Computed effects of single replacements in a nanobody against an ArsR family transcriptional regulator

The surface covered by the binder lies on an ArsR family transcriptional regulator from unclassified Hahella, a member of a large family of bacterial DNA-binding proteins. Two helical stretches supply much of it: Lys10, Ala13, Arg14 and Phe17 from one, Ser55 and Glu59 from the other. Loop residues Gly60, Val61 and Leu77 complete the patch. It is therefore mixed, with greasy side chains set among positive charges and one prominent acid. Structures and binding effects alike are computed, the latter judged from a model's own assessment of the interface; nothing here is measured.

Target sequence: MDTEQEEEVKIIARQIFEYLQSHPSAADSLQGVMRWWLAGEAVSSRERVLRALESLVREGVVGRRSISDGGVIFYSLEKL

Starting nanobody sequence: EVQLVESGGGLVQAGGSLRLSCVASGIDIETSLMAWYRQPPGNERDWVATIVGSFTNAADSVKGRFTVSRDNAKNTLYLQMNSLEPEDTATYYCWDWFNKIWGQGTLVTVSS

Computed backbone of the complex, before any changes:
């Protein structure tokens, strides 16, 4: 639909993967990913970061886990 | 310009093995997220396995039986499929996540 949004989602996903390769034990919520994994980068909307994370979940690279009875979602490298 | 070409599919009996190949051109697979998907007859494409950097993972249904790998010098992605079951019958597709490019697919038929 929006080619510029799709390109940004690709860039964000690559940045997330590159961060996880350097920090294989990292785990954080969406807000933590935006704050710490993408710090110093051109930060996109929460929606685009979420789309990037979810695309990596679909590809089996990122794992998604609920913490505190499903109240908080955390992302990490799938084999964590 | 980017092209992915799968090969290695065929008819195999249950319990058998096959190795699929996906030769890439126009991209460097070493720096991309590469995956295998499969589409069983009459169904949607399902994720099978992914390789990116040194990380690999496979769907629970194929873990321990299927292994994704690549040869960077040949720019080729592989899927080693062991202990094949009739449920593995599908067209298998190579996927480059970064460029959003699919191969044409290679058919694997597992007979009992």
């Amino acid at each position: 639909m929006d080619t510029e949004q799709e390109e940004e989602v690709k860039i964000i996903a690559r940045q997330i993967f590159e961060y996880l390769q350097s920090h294989p034990s990292a785990a954080d919520s969406l807000q933590g990913v935006m704050r710490w994994w993408l710090a110093g980068e051109a930060v996109s909307s929460r929606e685009r970061v979420l789309r990037a994370l979810e695309s990596l979940v679909r590809e089996g690279v990122v794992g998604r886990r609920s913490i505190s009875d499903g109240g908080v979602i955390f992302y990490s490298l799938e084999k964590l | 310009e980017v092209q992915l070409v799968e090969s290695g599919g065929g008819l195999v009996q249950a319990g058998g093995s096959l190795r699929l190949s996906c030769v890439a051109s126009g991209i460097d697979i070493e720096t991309s997220l590469m995956a295998w998907y499969r589409q069983p007859p009459g169904n949607e494409r399902d994720w099978v396995a992914t390789i990116v950097g040194s990380f690999t993972n496979a769907a629970d249904s194929v873990k321990g039986r299927f292994t994704v790998s690549r040869d960077n010098a040949k720019n080729t992605l592989y899927l080693q499929m062991n202990s094949l079951e009739p449920e593995d019958t599908a067209t298998y597709y190579c996927w480059d996540w970064f460029n959003k490019i699919w191969g044409q697919g290679t058919l694997v038929t597992v007979s009992s």

Residues are counted sequentially along each chain shown, not by an antibody numbering scheme. In the starting model, Leu33 of CDR1 and Val52 and Phe55 of CDR2 cover the greasy part of the site around the target's Val61. Thr50 and Asn57, also in CDR2, hydrogen-bond to the backbone of the target's Glu59 and Gly60. Framework residues Tyr37 and Trp47 hold Glu59, and CDR3 reaches the Lys10 helix through Trp97 and Phe98. This is the first working design; each variant below is compared with the working design of its moment.

1. Scoring p.Leu33Tyr suggests poorer binding to the target, so the working design stays unchanged. Leu33, in CDR1, rests against the target's Glu59 and Val61. The model does not settle on a reliable position for Tyr33, so its new contacts cannot be read. A likely reason is that tyrosine is bulkier than leucine and brings a polar hydroxyl to a spot that a compact, greasy side chain already fills.

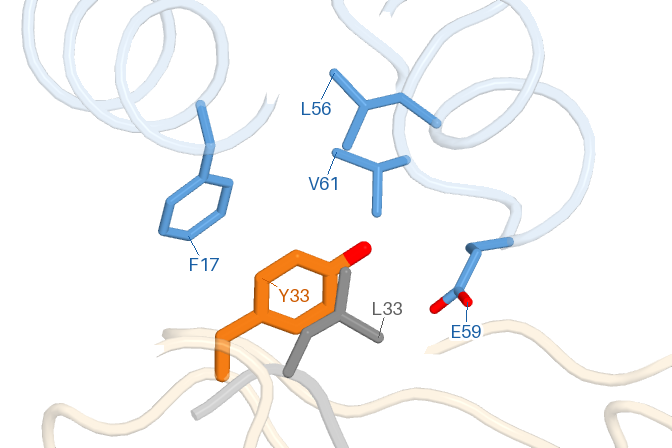
Close-up of p.Leu33Tyr with the target's Phe17, Leu56, Glu59 and Val61; the old side chain is gray, the new one orange and the target's residues blue. The close-ups each come from a single predicted structure, whose polar contacts are dashed; the description keeps to bonds found in a majority of the models.

2. The variant p.Val52Met is classed, by prediction, as affinity-reducing, and the working design is kept. Val52 sits in CDR2, where it touches the target's Phe17 and Val61, a wholly hydrophobic pairing. Methionine is hydrophobic too, but the placement of Met52 is too uncertain to interpret. Polarity is hardly the issue here; the longer, more flexible side chain may simply fit less well than the short, branched valine.

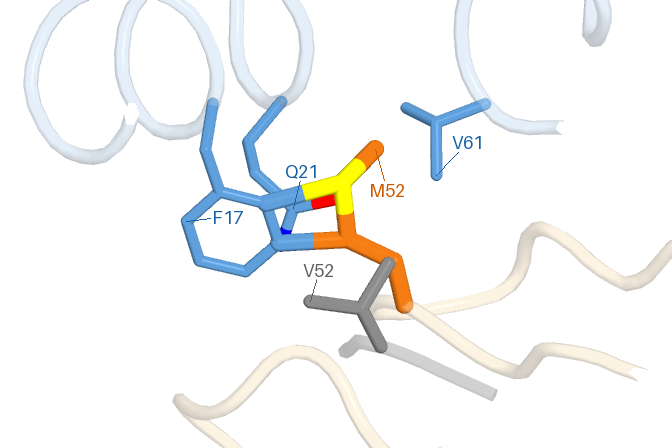
Close-up of p.Val52Met with the target's Phe17, Gln21 and Val61.

3. Consider p.Trp95Asn. Relative to the working design, the predicted affinity of this binder for the target is lowered, and the replacement is not carried forward. Trp95, in CDR3, hydrogen-bonds to the target's Glu59. Asparagine is much smaller and loses the aromatic ring, though it can still form hydrogen bonds. No trustworthy position emerges for Asn95, and the contacts do not establish why the prediction falls.

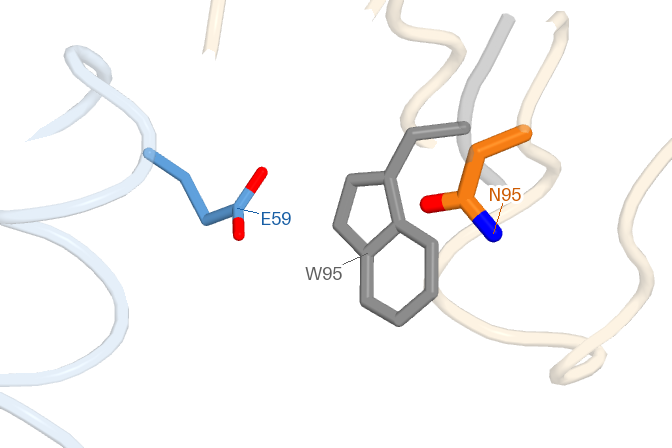
Close-up of p.Trp95Asn with the target's Glu59.

4. With p.Phe55Val, the overall complex is predicted to be more loosely bound, and the working design remains as it was. Phe55 belongs to CDR2 and lies over the target's Gly60, Val61 and Leu77, part of the loop surface. Valine keeps the hydrophobic character but is smaller and has no ring. Its modelled position is not dependable; the probable cost is lost coverage of this greasy loop patch.

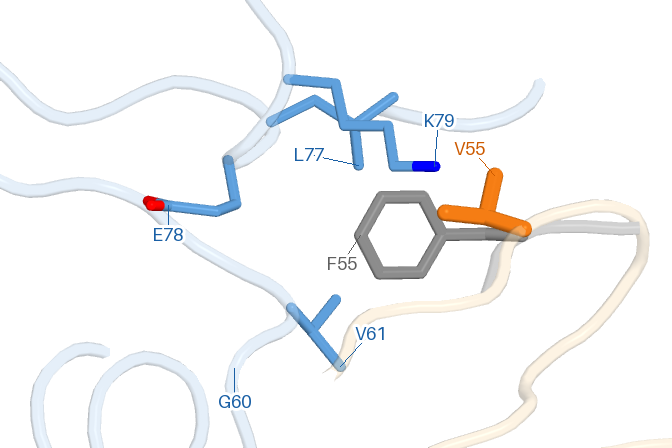
Close-up of p.Phe55Val, laid onto the earlier design's pose, with the target's Gly60, Val61, Leu77, Glu78 and Lys79.

5. What p.Phe98Tyr does to binding, according to the prediction, is weaken it; phenylalanine stays in the working design. Phe98, in CDR3, makes a hydrogen bond to the target's Lys10 through its own backbone, while its ring lies against Lys10 and Arg14. Tyrosine retains the ring and adds one hydroxyl. The model is unsure where Tyr98 goes, but the added polarity may be poorly accommodated at this contact.

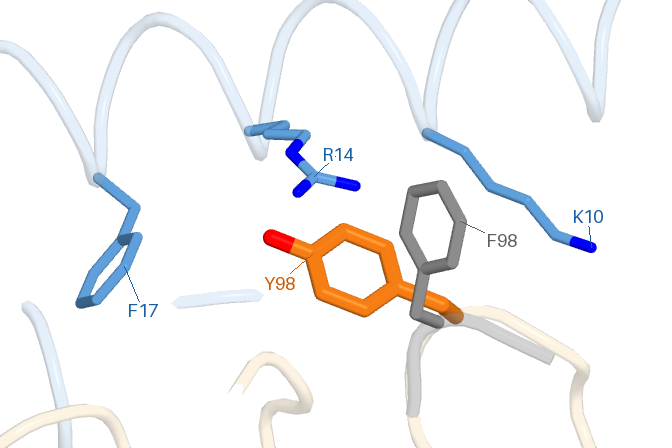
Close-up of p.Phe98Tyr with the target's Lys10, Arg14 and Phe17.

6. Scoring p.Lys100Ser suggests better binding to the target, and the replacement enters the working design. Lys100, near the end of CDR3, has no steady contact with the target. Ser100, by contrast, is modelled with a hydrogen bond to the target's Lys10. The change also removes a positive charge from the neighborhood of another, so relief of repulsion, together with the new hydrogen bond, is a plausible explanation.

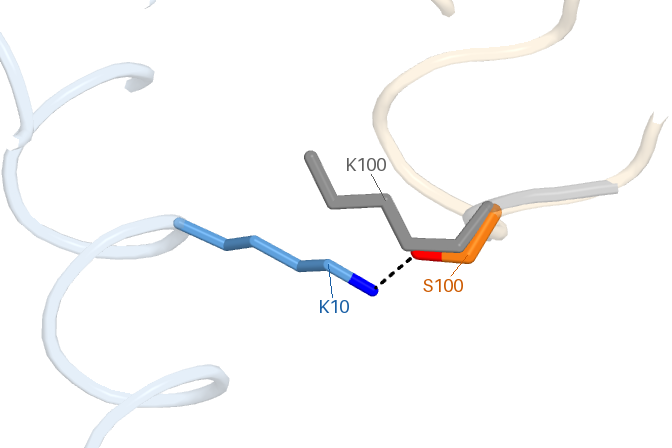
Close-up of p.Lys100Ser with the target's Lys10.

7. The variant p.Asn99Gln is classed as affinity-reducing in the prediction, and the working design, now carrying Ser100, is retained. Asn99 lies in CDR3 between Phe98 and Ser100 and makes only a marginal contact with the target's Lys10. Glutamine has the same amide group on a longer side chain, and its position is not confidently modelled. With so little contact to begin with, the interface offers no clear explanation.

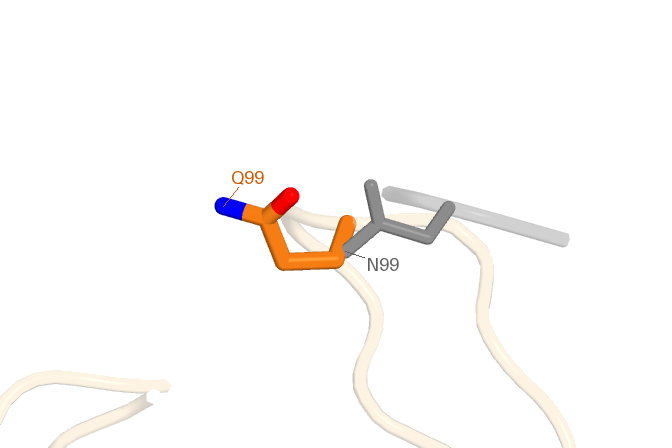
Close-up of p.Asn99Gln, with no target residue close enough to be drawn.

8. Consider p.Val52Thr. Relative to the working design, the predicted affinity for the target is lowered by a large margin, and Val52 is kept. This CDR2 valine touches the target's Phe17 and Val61. Threonine is close to valine in size but exchanges a methyl for a hydroxyl. Although Thr52 has no reliable modelled position, the similar size points to polarity as the likely problem in this hydrophobic setting.

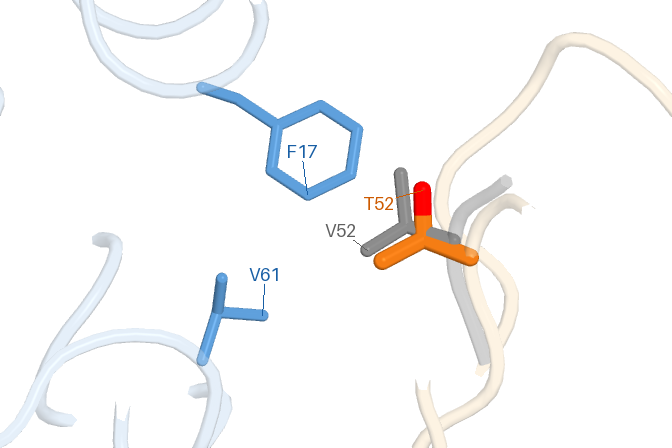
Close-up of p.Val52Thr with the target's Phe17 and Val61.

9. With p.Thr50Ala, the overall complex seems far more loosely bound in the prediction, and the working design does not change. Thr50, in CDR2, uses its side chain to hydrogen-bond to the backbone of the target's Glu59. Alanine has no hydroxyl and cannot replace that bond. The new residue's position is uncertain, yet loss of the hydrogen bond is a reasonable inference for the large drop.

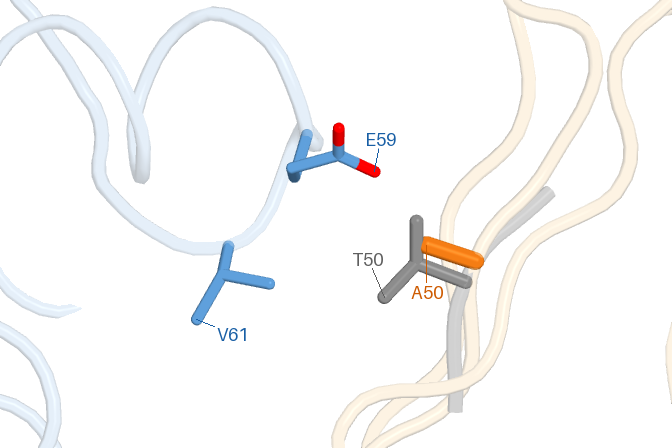
Close-up of p.Thr50Ala with the target's Glu59 and Val61.

10. What p.Ser100Ile does to binding is weaken it severely, as predicted, so serine remains in the working design. Ser100 of CDR3 hydrogen-bonds to the target's Lys10. Isoleucine is larger, purely hydrophobic and unable to make such a bond with its side chain. No confident placement is available for Ile100, but a greasy residue beside a charged lysine, in place of a polar partner, probably accounts for much of the loss.

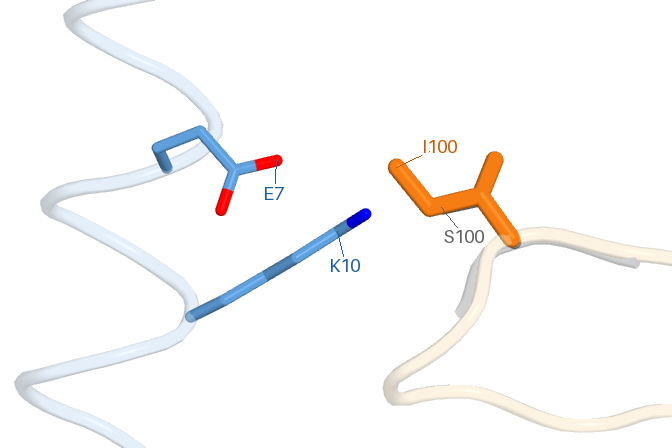
Close-up of p.Ser100Ile, laid onto the earlier design's pose, with the target's Glu7 and Lys10.

11. Scoring p.Trp95Gly suggests better binding to the target, and glycine joins Ser100 in the working design. Trp95 in CDR3 hydrogen-bonds to the target's Glu59; Gly95 makes no steady contact of its own. Elsewhere, the binder's Trp47 gains contact with the target's Arg58 and Phe98 gains Ala13, while Leu33 loses Glu59. Removing the bulky side chain may let its neighbors settle better, but the poorer prediction for Asn95, tested before Ser100 was present, shows that small size alone is no sure explanation.

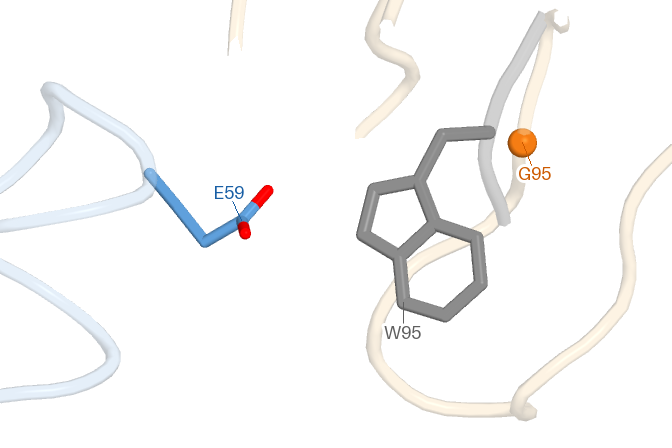
Close-up of p.Trp95Gly with the target's Glu59.

12. The variant p.Ser100Lys is classed as strongly affinity-reducing by the prediction, and the working design keeps serine. The replacement restores the starting residue at this CDR3 position, now beside Gly95. The hydrogen bond from Ser100 to the target's Lys10 disappears, leaving Lys100 with only slight contact to the target's Glu7 and Lys10. Like charges facing each other at Lys10 probably contribute, and the nearby acid does not appear to compensate.

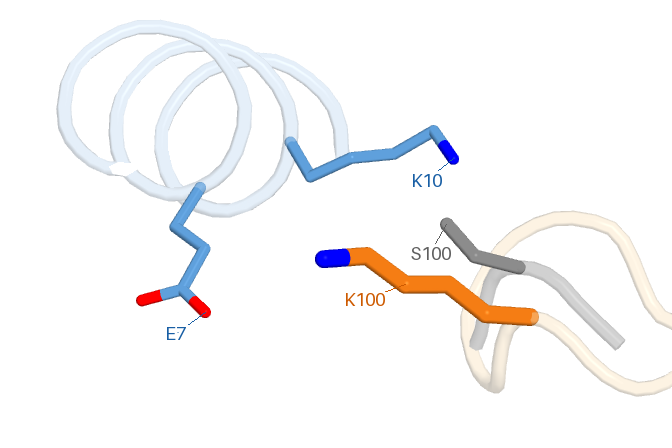
Close-up of p.Ser100Lys with the target's Glu7 and Lys10.

13. Consider p.Thr50Glu. Relative to the working design, the affinity is predicted to be much lower, and Thr50 is retained. Its side chain hydrogen-bonds to the backbone of the target's Glu59 from CDR2. Glutamate is larger and negatively charged, and the model gives it no dependable position. Bringing an acid close to the target's own acid at Glu59 is likely to be unfavorable, besides putting the threonine's hydrogen bond at risk.

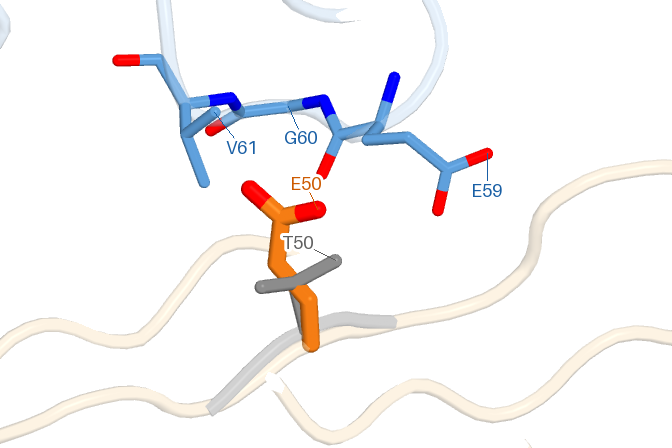
Close-up of p.Thr50Glu, laid onto the earlier design's pose, with the target's Glu59, Gly60 and Val61.

14. With p.Leu33Ile, the overall complex is expected to be more loosely bound, and the working design stands. Leu33 in CDR1 touches the target's Val61, and Ile33 does the same. The recorded difference lies elsewhere: the binder's Trp47 no longer touches the target's Arg58. Leucine and isoleucine match in size and polarity, so the different branching may matter, though the contacts do not prove it.

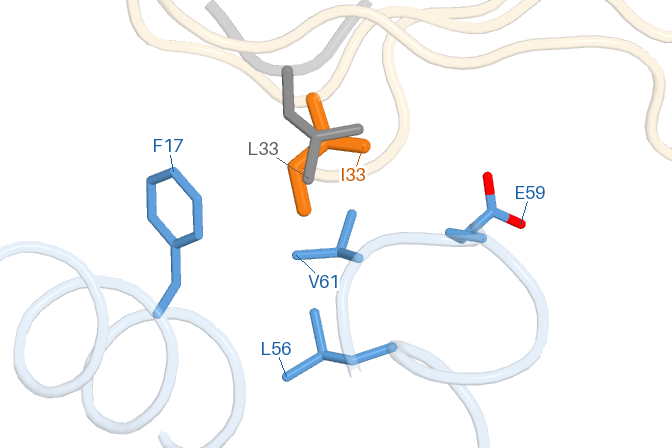
Close-up of p.Leu33Ile with the target's Phe17, Leu56, Glu59 and Val61.

15. What p.Trp97Phe does to binding is strengthen it, according to the prediction, and Phe97 enters the working design. Trp97 in CDR3 touches the target's Lys10, Ala13, Ser55, Leu56 and Glu59, with a backbone hydrogen bond to Lys10. Phe97 keeps that bond and the contacts with Lys10, Ser55 and Glu59, but gives up Ala13 and Leu56. Contact loss cannot explain a gain; a smaller aromatic ring may fit with less strain.

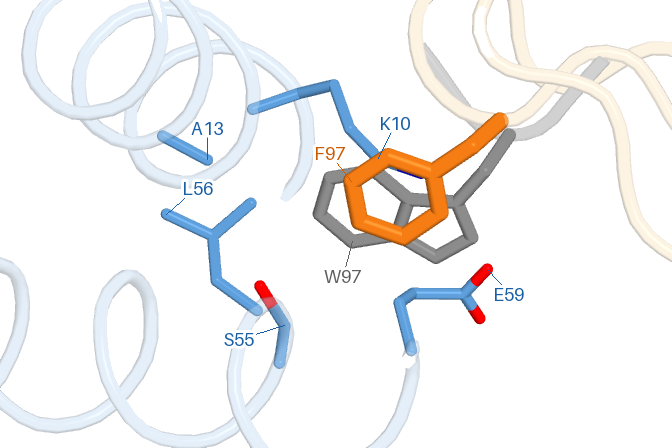
Close-up of p.Trp97Phe with the target's Lys10, Ala13, Ser55, Leu56 and Glu59.

16. Scoring p.Phe98Glu suggests much poorer binding to the target, and Phe98 stays. In the working design, this CDR3 ring covers the target's Ala13, Arg14, Phe17 and Leu56. Glu98 keeps only Arg14, with which it forms a salt bridge. Phe97 picks up Ala13 and Leu56, while Phe55 loses Leu80. The new charge pairing evidently does not make up, in the prediction, for placing an acid where a greasy ring had been.

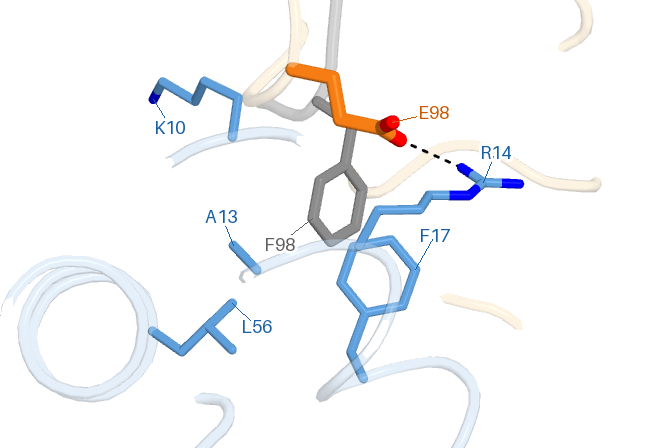
Close-up of p.Phe98Glu with the target's Lys10, Ala13, Arg14, Phe17 and Leu56.

17. The variant p.Leu33Ala is classed as strongly affinity-reducing in the prediction, and the working design is left intact. Leu33 of CDR1 now touches the target's Phe17 and Val61; Ala33 reaches only Phe17. In CDR3, Phe97 gains Leu56 but loses both its backbone hydrogen bond and its packing to Lys10. Alanine is probably too small to fill the space that leucine occupies.

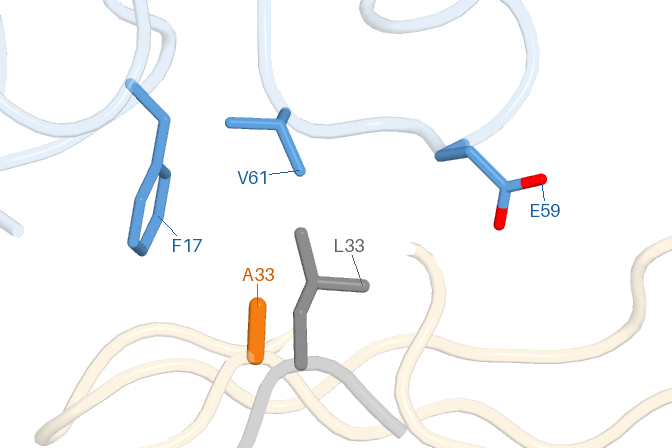
Close-up of p.Leu33Ala with the target's Phe17, Glu59 and Val61.

The best design overall is the working design carrying p.Trp95Gly/p.Trp97Phe/p.Lys100Ser. Its predicted binding is far better than that of the starting nanobody, although confidence in the modelled interface is only moderate.

Final nanobody sequence: EVQLVESGGGLVQAGGSLRLSCVASGIDIETSLMAWYRQPPGNERDWVATIVGSFTNAADSVKGRFTVSRDNAKNTLYLQMNSLEPEDTATYYCGDFFNSIWGQGTLVTVSS

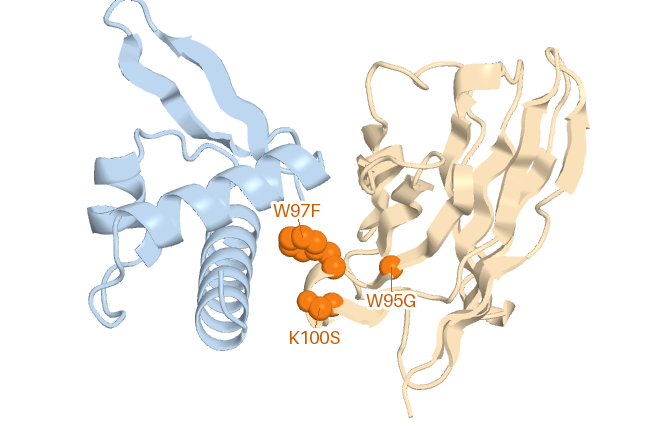
The whole final complex, with the target in pale blue, the binder in pale orange and the side chains that differ from the start shown as orange spheres.

What this target wants from a binder, as far as the predictions go, is a hydrophobic core bordered by a few well-placed polar contacts. At position 33 they favor leucine over larger tyrosine, smaller alanine and differently branched isoleucine. At position 52 they favor valine, with a hydroxyl costing more than extra length. Phenylalanine is preferred to valine at position 55, facing the target's loops, and to tyrosine or glutamate at position 98, facing Ala13, Arg14, Phe17 and Leu56.

The polar positions are just as particular. Position 50 needs a small side chain that can hydrogen-bond to the backbone of Glu59; alanine lacks the group, and glutamate adds an unwelcome charge. Position 100, beside the target's Lys10, favors serine over lysine or isoleucine. Tyr37, Trp47 and Asn57 also contact the target in the final model, but no replacement tests them, so their importance remains an inference from the structure.

More contact is not always better in these predictions. Phenylalanine is favored over tryptophan at position 97 despite touching fewer residues, and glycine over tryptophan at position 95 despite losing a hydrogen bond. The result for asparagine at position 95 comes from an earlier background, so it does not rank directly against glycine. The predictions favor avoiding positive charge near Lys10, negative charge near Glu59, and polar groups within the greasy center of the site.